The target is an XRE family transcriptional regulator from Cytophagales, possibly a single domain of it.

Target sequence: MQIQNRPPVKRLIDRFEAETMLVFKPSRNFYQDTGINRIRFAKLSNGEKQPTLEEANKLTTFFNRFFPASLKDLLN

Starting minibinder: SPEEEEAEFMYRLLIERVMRVKSKDPRVQELKAKLKASYEKFLATEDPKEKARIFAEFMKDFAEFKAALREEAAQ

Structure prediction before any mutation:
């Protein structure tokens, strides 16, 4: 049985790249506004850390502009 | 706001890639024109709710554009 284990933030990044055909390379503005620094964002992306509710809200708001995204996607 | 600026920057990158696609397929050309018009409408609109609605329609049309490109490539 193959385990589907991509971290929730990584799944949203992957979907963004699939939907837009862009590489997700957020600028300093993304990190400053979300309050998530580059190091923490990397840990969220690789699943080492879990997003707080506040972080999940900010990320959901950003990605929902490009495709349907919900807090449930980040918190499960 | 900064997060809105980031999303609009990425939207600009998206439309720039669309406009660089060179194709003689009439369906692709039609969708390119539709996407360009949608982006111009987005720039001309001041109401944030209406801008969000315009972008949502753009993303639906972009999905059709991707499908048209896949069909063209499969020939």
């Amino acid at each position: 049985m193959q385990i589907q284990n991509r971290p929730p933030v990584k799944r949203l990044i992957d979907r963004f790249e699939a939907e837009t055909m862009l590489v997700f390379k957020p600028s300093r503005n993304f990190y400053q506004d979300t309050g998530i620094n580059r190091i923490r964002f990397a840990k969220l992306s690789n699943g080492e850390k879990q997003p707080t509710l506040e972080e999940a809200n900010k990320l959901t708001t950003f990605f929902n502009r490009f495709f349907p995204a919900s807090l449930k996607d980040l918190l499960n | 706001s900064p997060e809105e600026e980031e999303a609009e920057f990425m939207y600009r990158l998206l439309i720039e890639r669309v406009m660089r696609v060179k194709s003689k397929d009439p369906r692709v050309q039609e969708l390119k024109a539709k996407l360009k018009a949608s982006y111009e409408k987005f720039l001309a609109t001041e109401d944030p709710k209406e801008k969000a609605r315009i972008f949502a329609e753009f993303m639906k049309d972009f999905a059709e554009f991707k499908a048209a490109l896949r069909e063209e490539a499969a020939q």

All structures and binding outcomes here are computed predictions, not measurements.

With R17→V installed, the starting design is predicted to be a far inferior binder. R17, on the binder's first helix, lies against the target's loop residue L22, and the mutant cannot be placed reliably on the target. Valine may be too short to replace arginine's long hydrocarbon stem there.

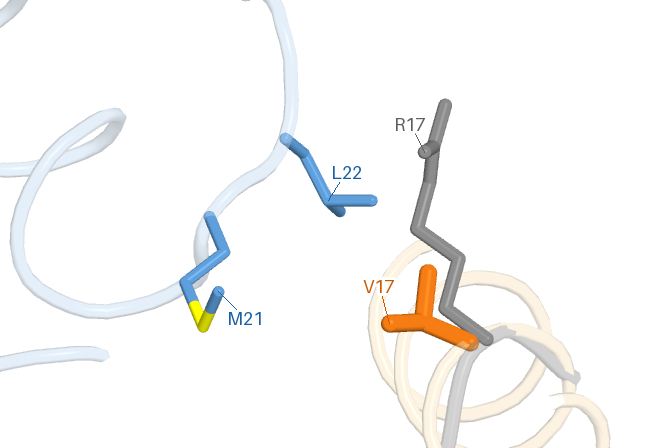
R17→V overlaid on the earlier pose near target M21 and L22, with the old side chain gray, the new one orange and target residues blue. These views use one predicted model apiece and draw its polar contacts as dashes; the text follows the consensus of the predictions, so the two can differ.

Grafting M59→L and K66→F onto the running best, still the starting design, greatly loosens its predicted grip. On the binder's third helix, M59 touches target F66, while K66 hydrogen-bonds to the backbone of target A18 and E19, forms a salt bridge with E19 and rests against M21. Phenylalanine cannot make those polar bonds, but no dependable binding mode emerges and neither substitution is isolated.

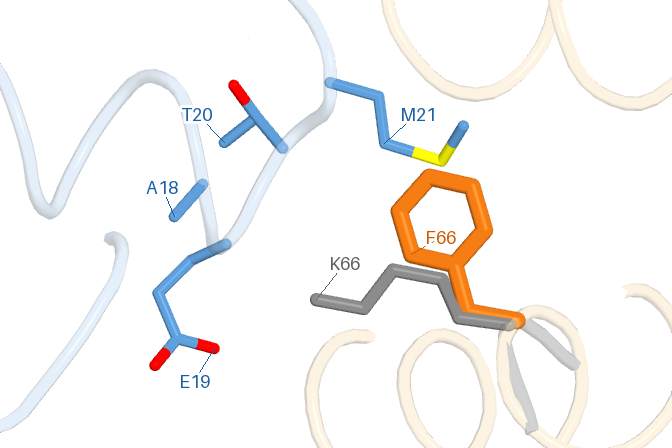
K66→F overlaid on the earlier pose beside target A18, E19, T20 and M21.

E6→D, R17→S and F55→G together may render the binder far less potent, according to the prediction. Binder E6 hydrogen-bonds to the side chain and backbone of target S27 and lies against F30 and F62, while binder F55 covers target R65 and F66. All three side chains get shorter, which plausibly costs reach and buried surface, and the mutant's placement becomes uncertain.

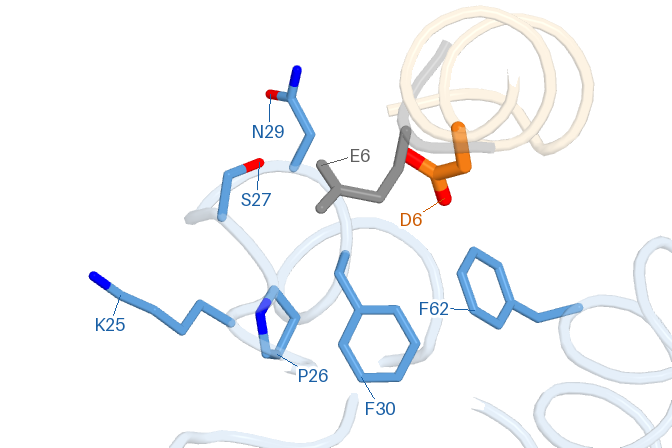
E6→D overlaid on the earlier pose among target K25, P26, S27, N29, F30 and F62.

Once E3→R, L14→V and F55→Y are made, the binder is expected to grip more loosely than the running best. The original residues meet target D33, T20 and the R65/F66 pair, respectively. The mutant sits differently, and none of the replacements keeps a consistent contact, not even the arginine that might have paired with D33.

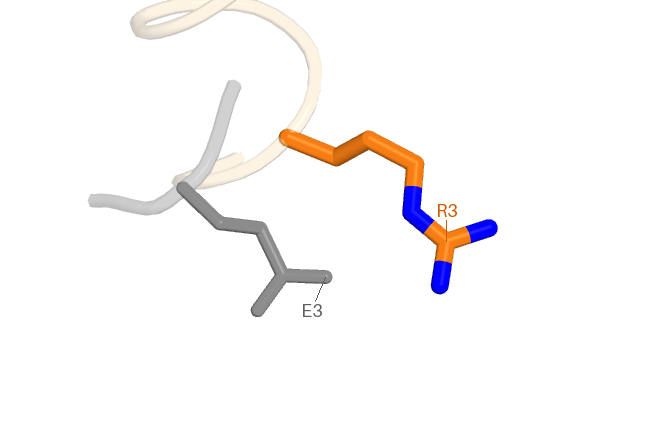
E3→R with the old binder overlaid on the new pose, and no target residue close enough to draw.

Our model suggests that M59→V with F62→N severely hinders recognition of the target. Binder M59 reaches target F66 and binder F62 lies over target T20 and M21, whereas the mutant finds no reliable position. A shorter side chain and a polar one probably leave this nonpolar patch poorly covered.

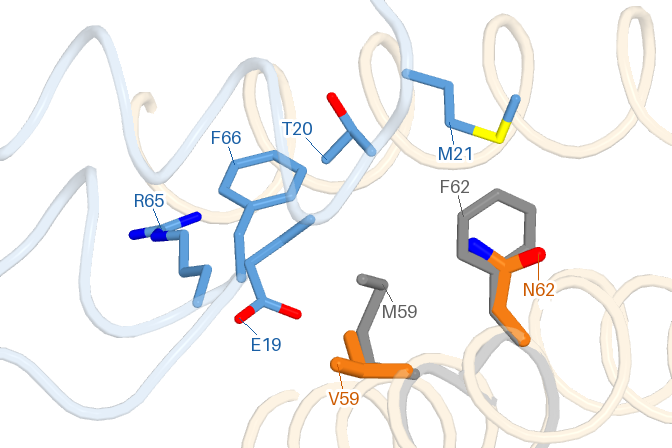
M59→V and F62→N overlaid on the earlier pose near target E19, T20, M21, R65 and F66.

Introduce K66→H and what you get is a steep decline in predicted binding. This substitution alone leaves the complex without a credible arrangement. Histidine is shorter than lysine and mostly uncharged, so it likely cannot reproduce the bonds to target E19 and the backbone carbonyls at the end of that helix.

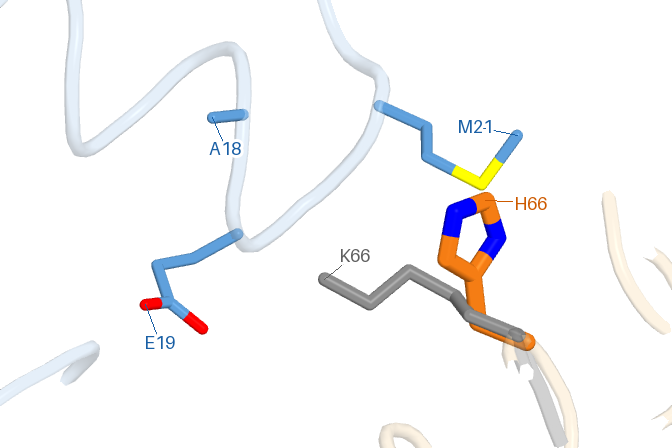
K66→H overlaid on the earlier pose beside target A18, E19 and M21.

With F62→Y installed, the binder is modelled as far inferior. Only a hydroxyl is added to the ring that covers target T20 and M21, yet the mutant no longer docks convincingly. The site may have no room or bonding partner for a polar group.

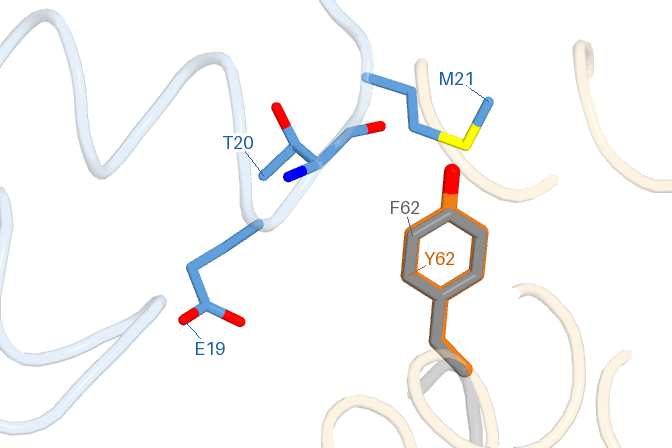
F62→Y overlaid on the earlier pose beside target E19, T20 and M21.

Grafting E3→A and R17→K onto the running best improves its predicted grip, and this mutant becomes the running best. Binder A3 still touches target D33, K17 meets M21 as well as L22, and P2 gains a contact with target N29. Removing a negative charge beside D33 may ease repulsion, and lysine keeps the long stem that valine lacks, but the credit cannot be divided.

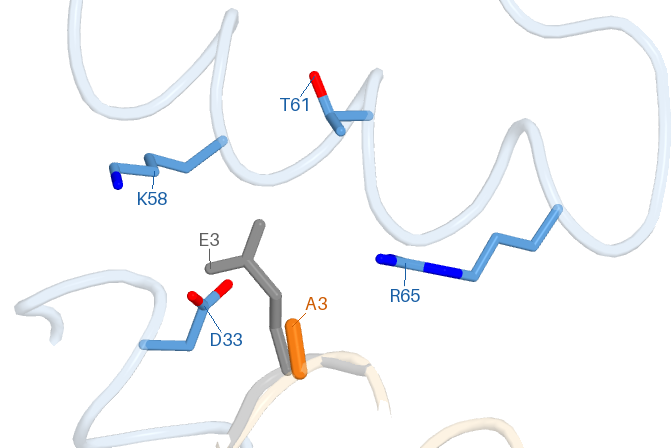
E3→A with target D33, K58, T61 and R65.

E4→Y and K66→N may render the binder far less potent than the running best, the model indicates. Binder Y4 lies against target R65, which E4 only grazes, and L14 picks up target L22. Binder N66, however, loses lysine's hydrogen bonds and salt bridge and merely brushes target E19 and M21. Given the histidine result, that loss is the likelier cause.

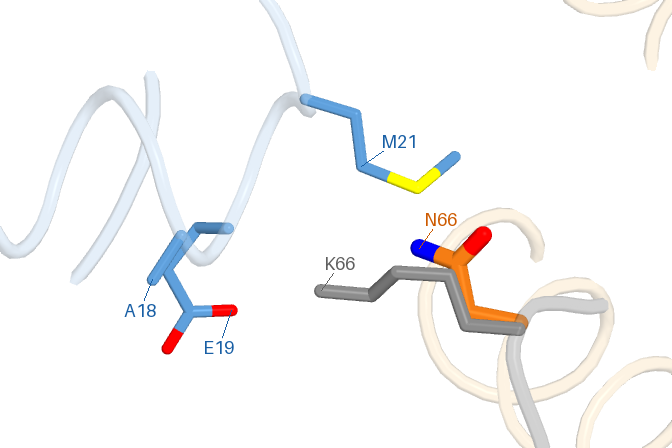
K66→N beside target A18, E19 and M21.

Once A7→S is made, the binder is expected to grip about as tightly as the running best, which stays unchanged. Serine touches target F66 just as alanine does, and binder P2 gains target Q32. The hydroxyl seems tolerated but finds no bonding partner on the target.

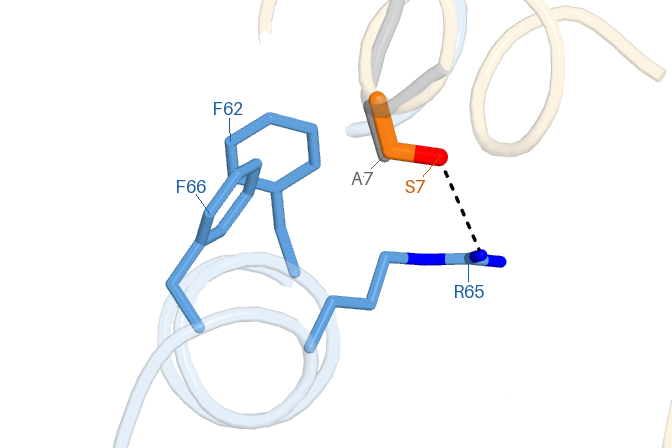
A7→S near target F62, R65 and F66.

Our model suggests that L14→K with K17→F greatly hinders recognition. Binder L14 rests on target T20 and K17 on M21 and L22, but the mutant has no trustworthy placement. Either a charge against T20 or a rigid ring against the loop could be responsible.

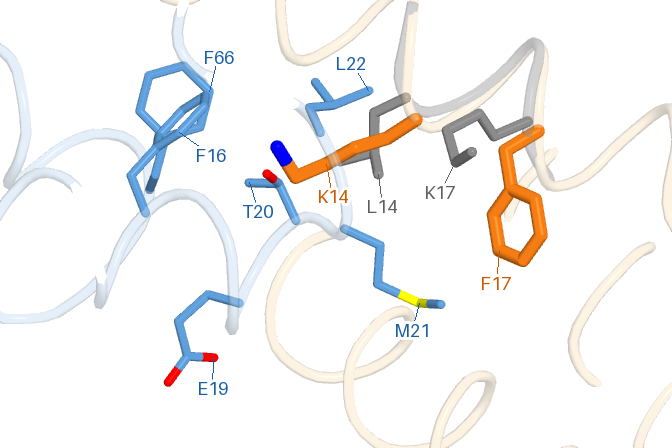
K17→F and L14→K overlaid on the earlier pose near target F16, E19, T20, M21, L22 and F66.

Introduce E4→A and L14→G and predicted binding drops sharply, with no well-defined complex. Binder E4 has only a glancing contact with target R65, so suspicion falls more on glycine, which removes the side chain covering target T20 and tends to destabilize helices.

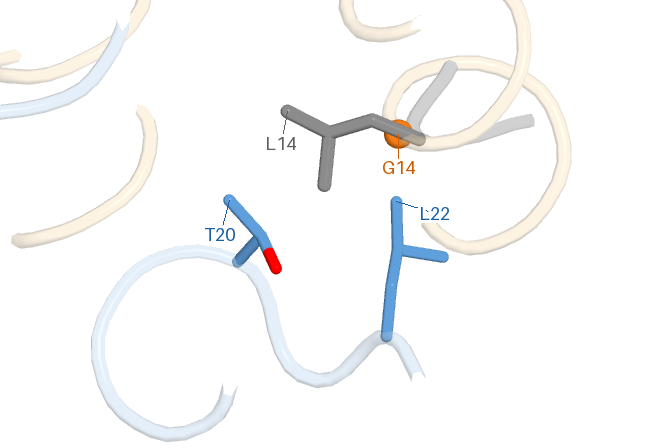
L14→G overlaid on the earlier pose near target T20 and L22.

With E6→R and K17→T installed, the design is predicted to be a far inferior binder, and its position is unresolved. Arginine cannot accept the hydrogen bonds that binder E6 takes from target S27, and may crowd P26, F30 and F62. Threonine at binder position 17 is short and branched like the earlier valine, so either change could suffice.

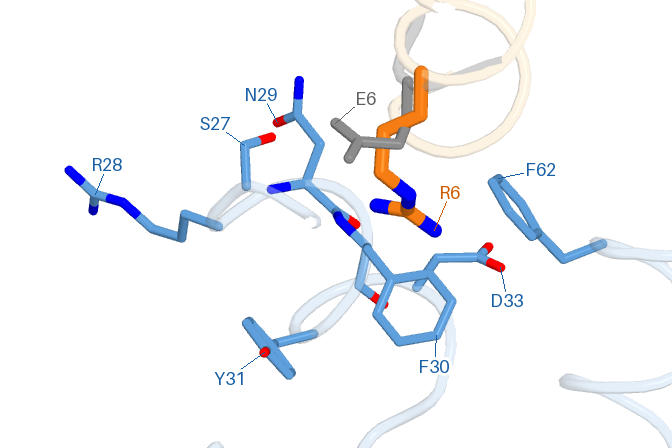
E6→R overlaid on the earlier pose among target S27, R28, N29, F30, Y31, D33 and F62.

Grafting F9→R onto the running best greatly improves its predicted grip, and the substitution is carried forward. Binder F9, on the first helix, has no persistent contact, whereas R9 hydrogen-bonds to the backbone of target K25. Binder P2 also gains target Q32, while E6 loses P26. A long hydrogen-bond donor appears to suit the exposed backbone of this loop much better than an aromatic ring does.

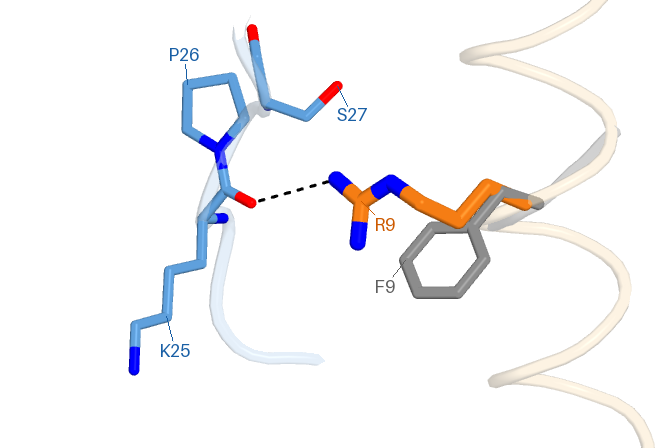
F9→R beside target K25, P26 and S27.

E6→I and M10→I may render the binder far less potent in the model. Binder M10 lies among target F16, F24, P26, F62 and F66, next to the bonds between binder E6 and target S27. The mutant shifts to another pose in which neither isoleucine holds a contact. Losing the polar anchor is a plausible cause, though the two changes are not separated here.

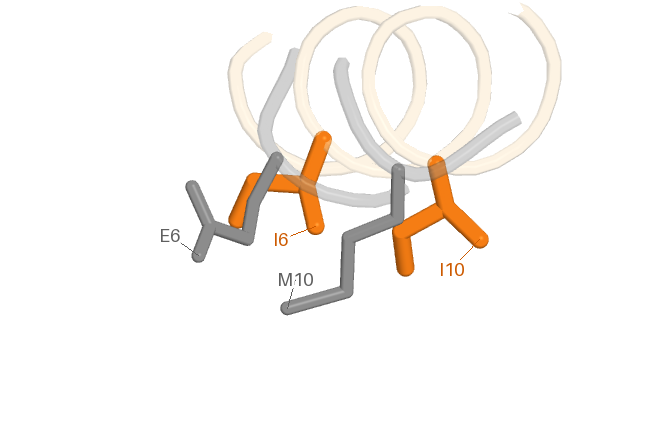
M10→I and E6→I with the old binder overlaid on the new pose, and no target residue close enough to draw.

Once A3→N is made, the binder is expected to grip far more loosely than the running best. Binder A3 touches target D33, but the mutant binds in a different way and N3 has no lasting partner. Size alone is a poor explanation, since glutamate fits here in the starting design. Asparagine's weaker preference for helices may matter, but the contacts do not settle it.

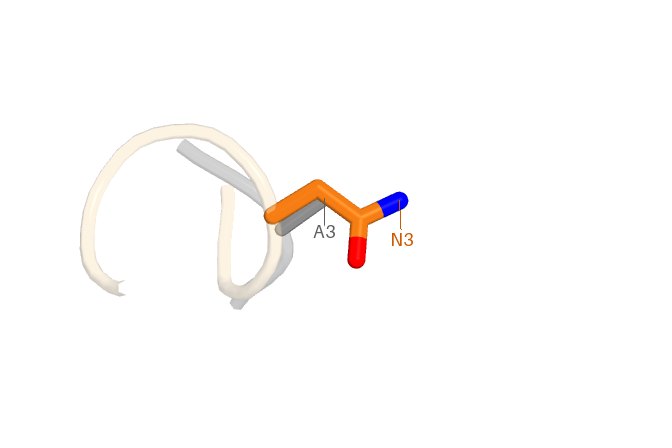
A3→N with the old binder overlaid on the new pose, and no target residue close enough to draw.

Our model suggests that E5→Q, M10→E and F55→W together severely hinder recognition. The pose changes, and all three binder positions lose their contacts: the hydrogen bond from E5 to target N29, M10's seat among the target's phenylalanines, and F55's cover of target R65 and F66. Burying a charge at position 10 is the most obvious chemical liability, although it is not tested alone.

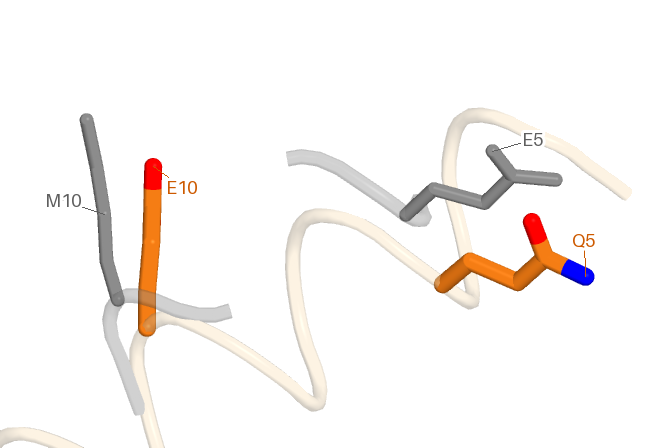
M10→E and E5→Q with the old binder overlaid on the new pose, and no target residue close enough to draw.

Introduce A7→V and what you get is an improvement in predicted binding, making this the running best. Binder A7 touches only target F66, while V7 also reaches R65. Binder E4 now forms a salt bridge with that arginine, and L14 and K17 gain contact with target L22. Valine probably fills nonpolar space that alanine and serine leave open.

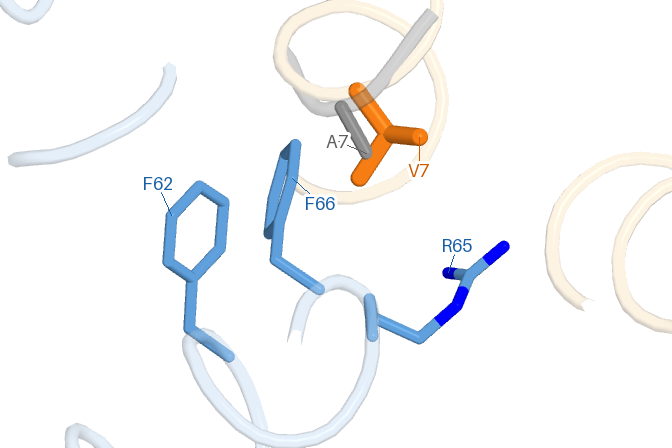
A7→V near target F62, R65 and F66.

With M10→I, L14→I and F55→N installed, the design is predicted to be a superior binder, and all three are kept. Binder I10 retains target F16 and F66 but gives up F24 and F62, I14 keeps T20 and L22, and N55 trades phenylalanine's nonpolar contacts for a hydrogen bond to target R65. Binder V7 now reaches target F62, and Y11 meets target F66 and hydrogen-bonds to the backbone of R65. The gain cannot be assigned to one substitution. Isoleucine is evidently workable at position 10, which points toward E6→I in the earlier pairing, although the backgrounds differ.

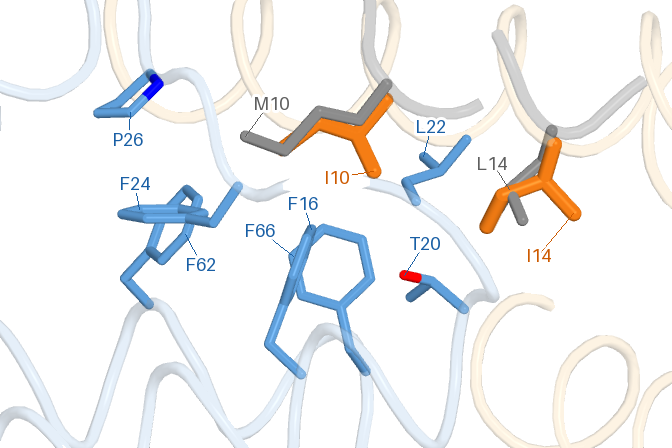
M10→I and L14→I among target F16, T20, L22, F24, P26, F62 and F66.

This mutant is the best overall, with a confidently modelled interface and far better predicted binding than the start. It carries E3→A, A7→V, F9→R, M10→I, L14→I, R17→K and F55→N.

Final sequence: SPAEEEVERIYRLIIEKVMRVKSKDPRVQELKAKLKASYEKFLATEDPKEKARINAEFMKDFAEFKAALREEAAQ

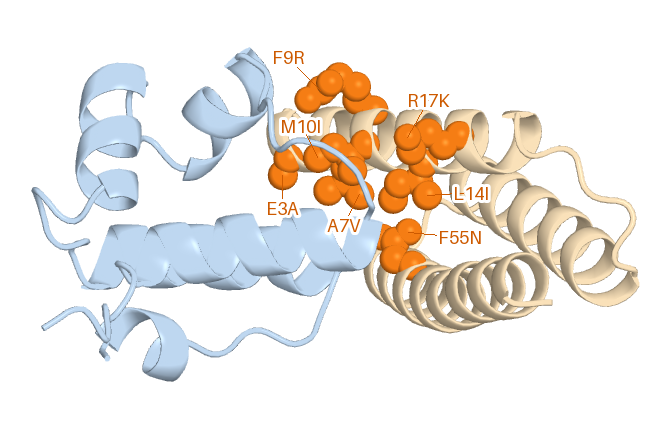
The whole final complex, with the target pale blue, the binder pale orange and the side chains that differ from the start as orange spheres.

The predictions favor a nonpolar center ringed by well-placed hydrogen bonds. Binder V7, I10, Y11 and M59 cover the target's F16, F62 and F66 patch, while L13, I14 and F62 cover its T20 to L22 stretch. Valine outperforms alanine and serine at position 7, methionine or isoleucine serves at 10, and leucine or isoleucine at 14.

Around that center, the models favor long polar side chains that reach the target's backbone: glutamate at 6 for S27, arginine at 9 for K25, and lysine at 66 for A18 and E19. That lysine keeps its backbone bonds in the final design even without the salt bridge. Position 17 suits lysine or arginine lying along target L22, and alanine works at 3 beside target D33. Binder E4 and N55 engage target R65, and E5 bonds to target N29.

The clearest substitutions to avoid, each sharply lowering predicted binding by itself, are asparagine at 3, valine at 17, tyrosine at 62 and histidine at 66. Replacing E6, putting charge at 10 or 14, and shrinking 14 or 59 also look unfavorable, though that evidence comes only from combined substitutions.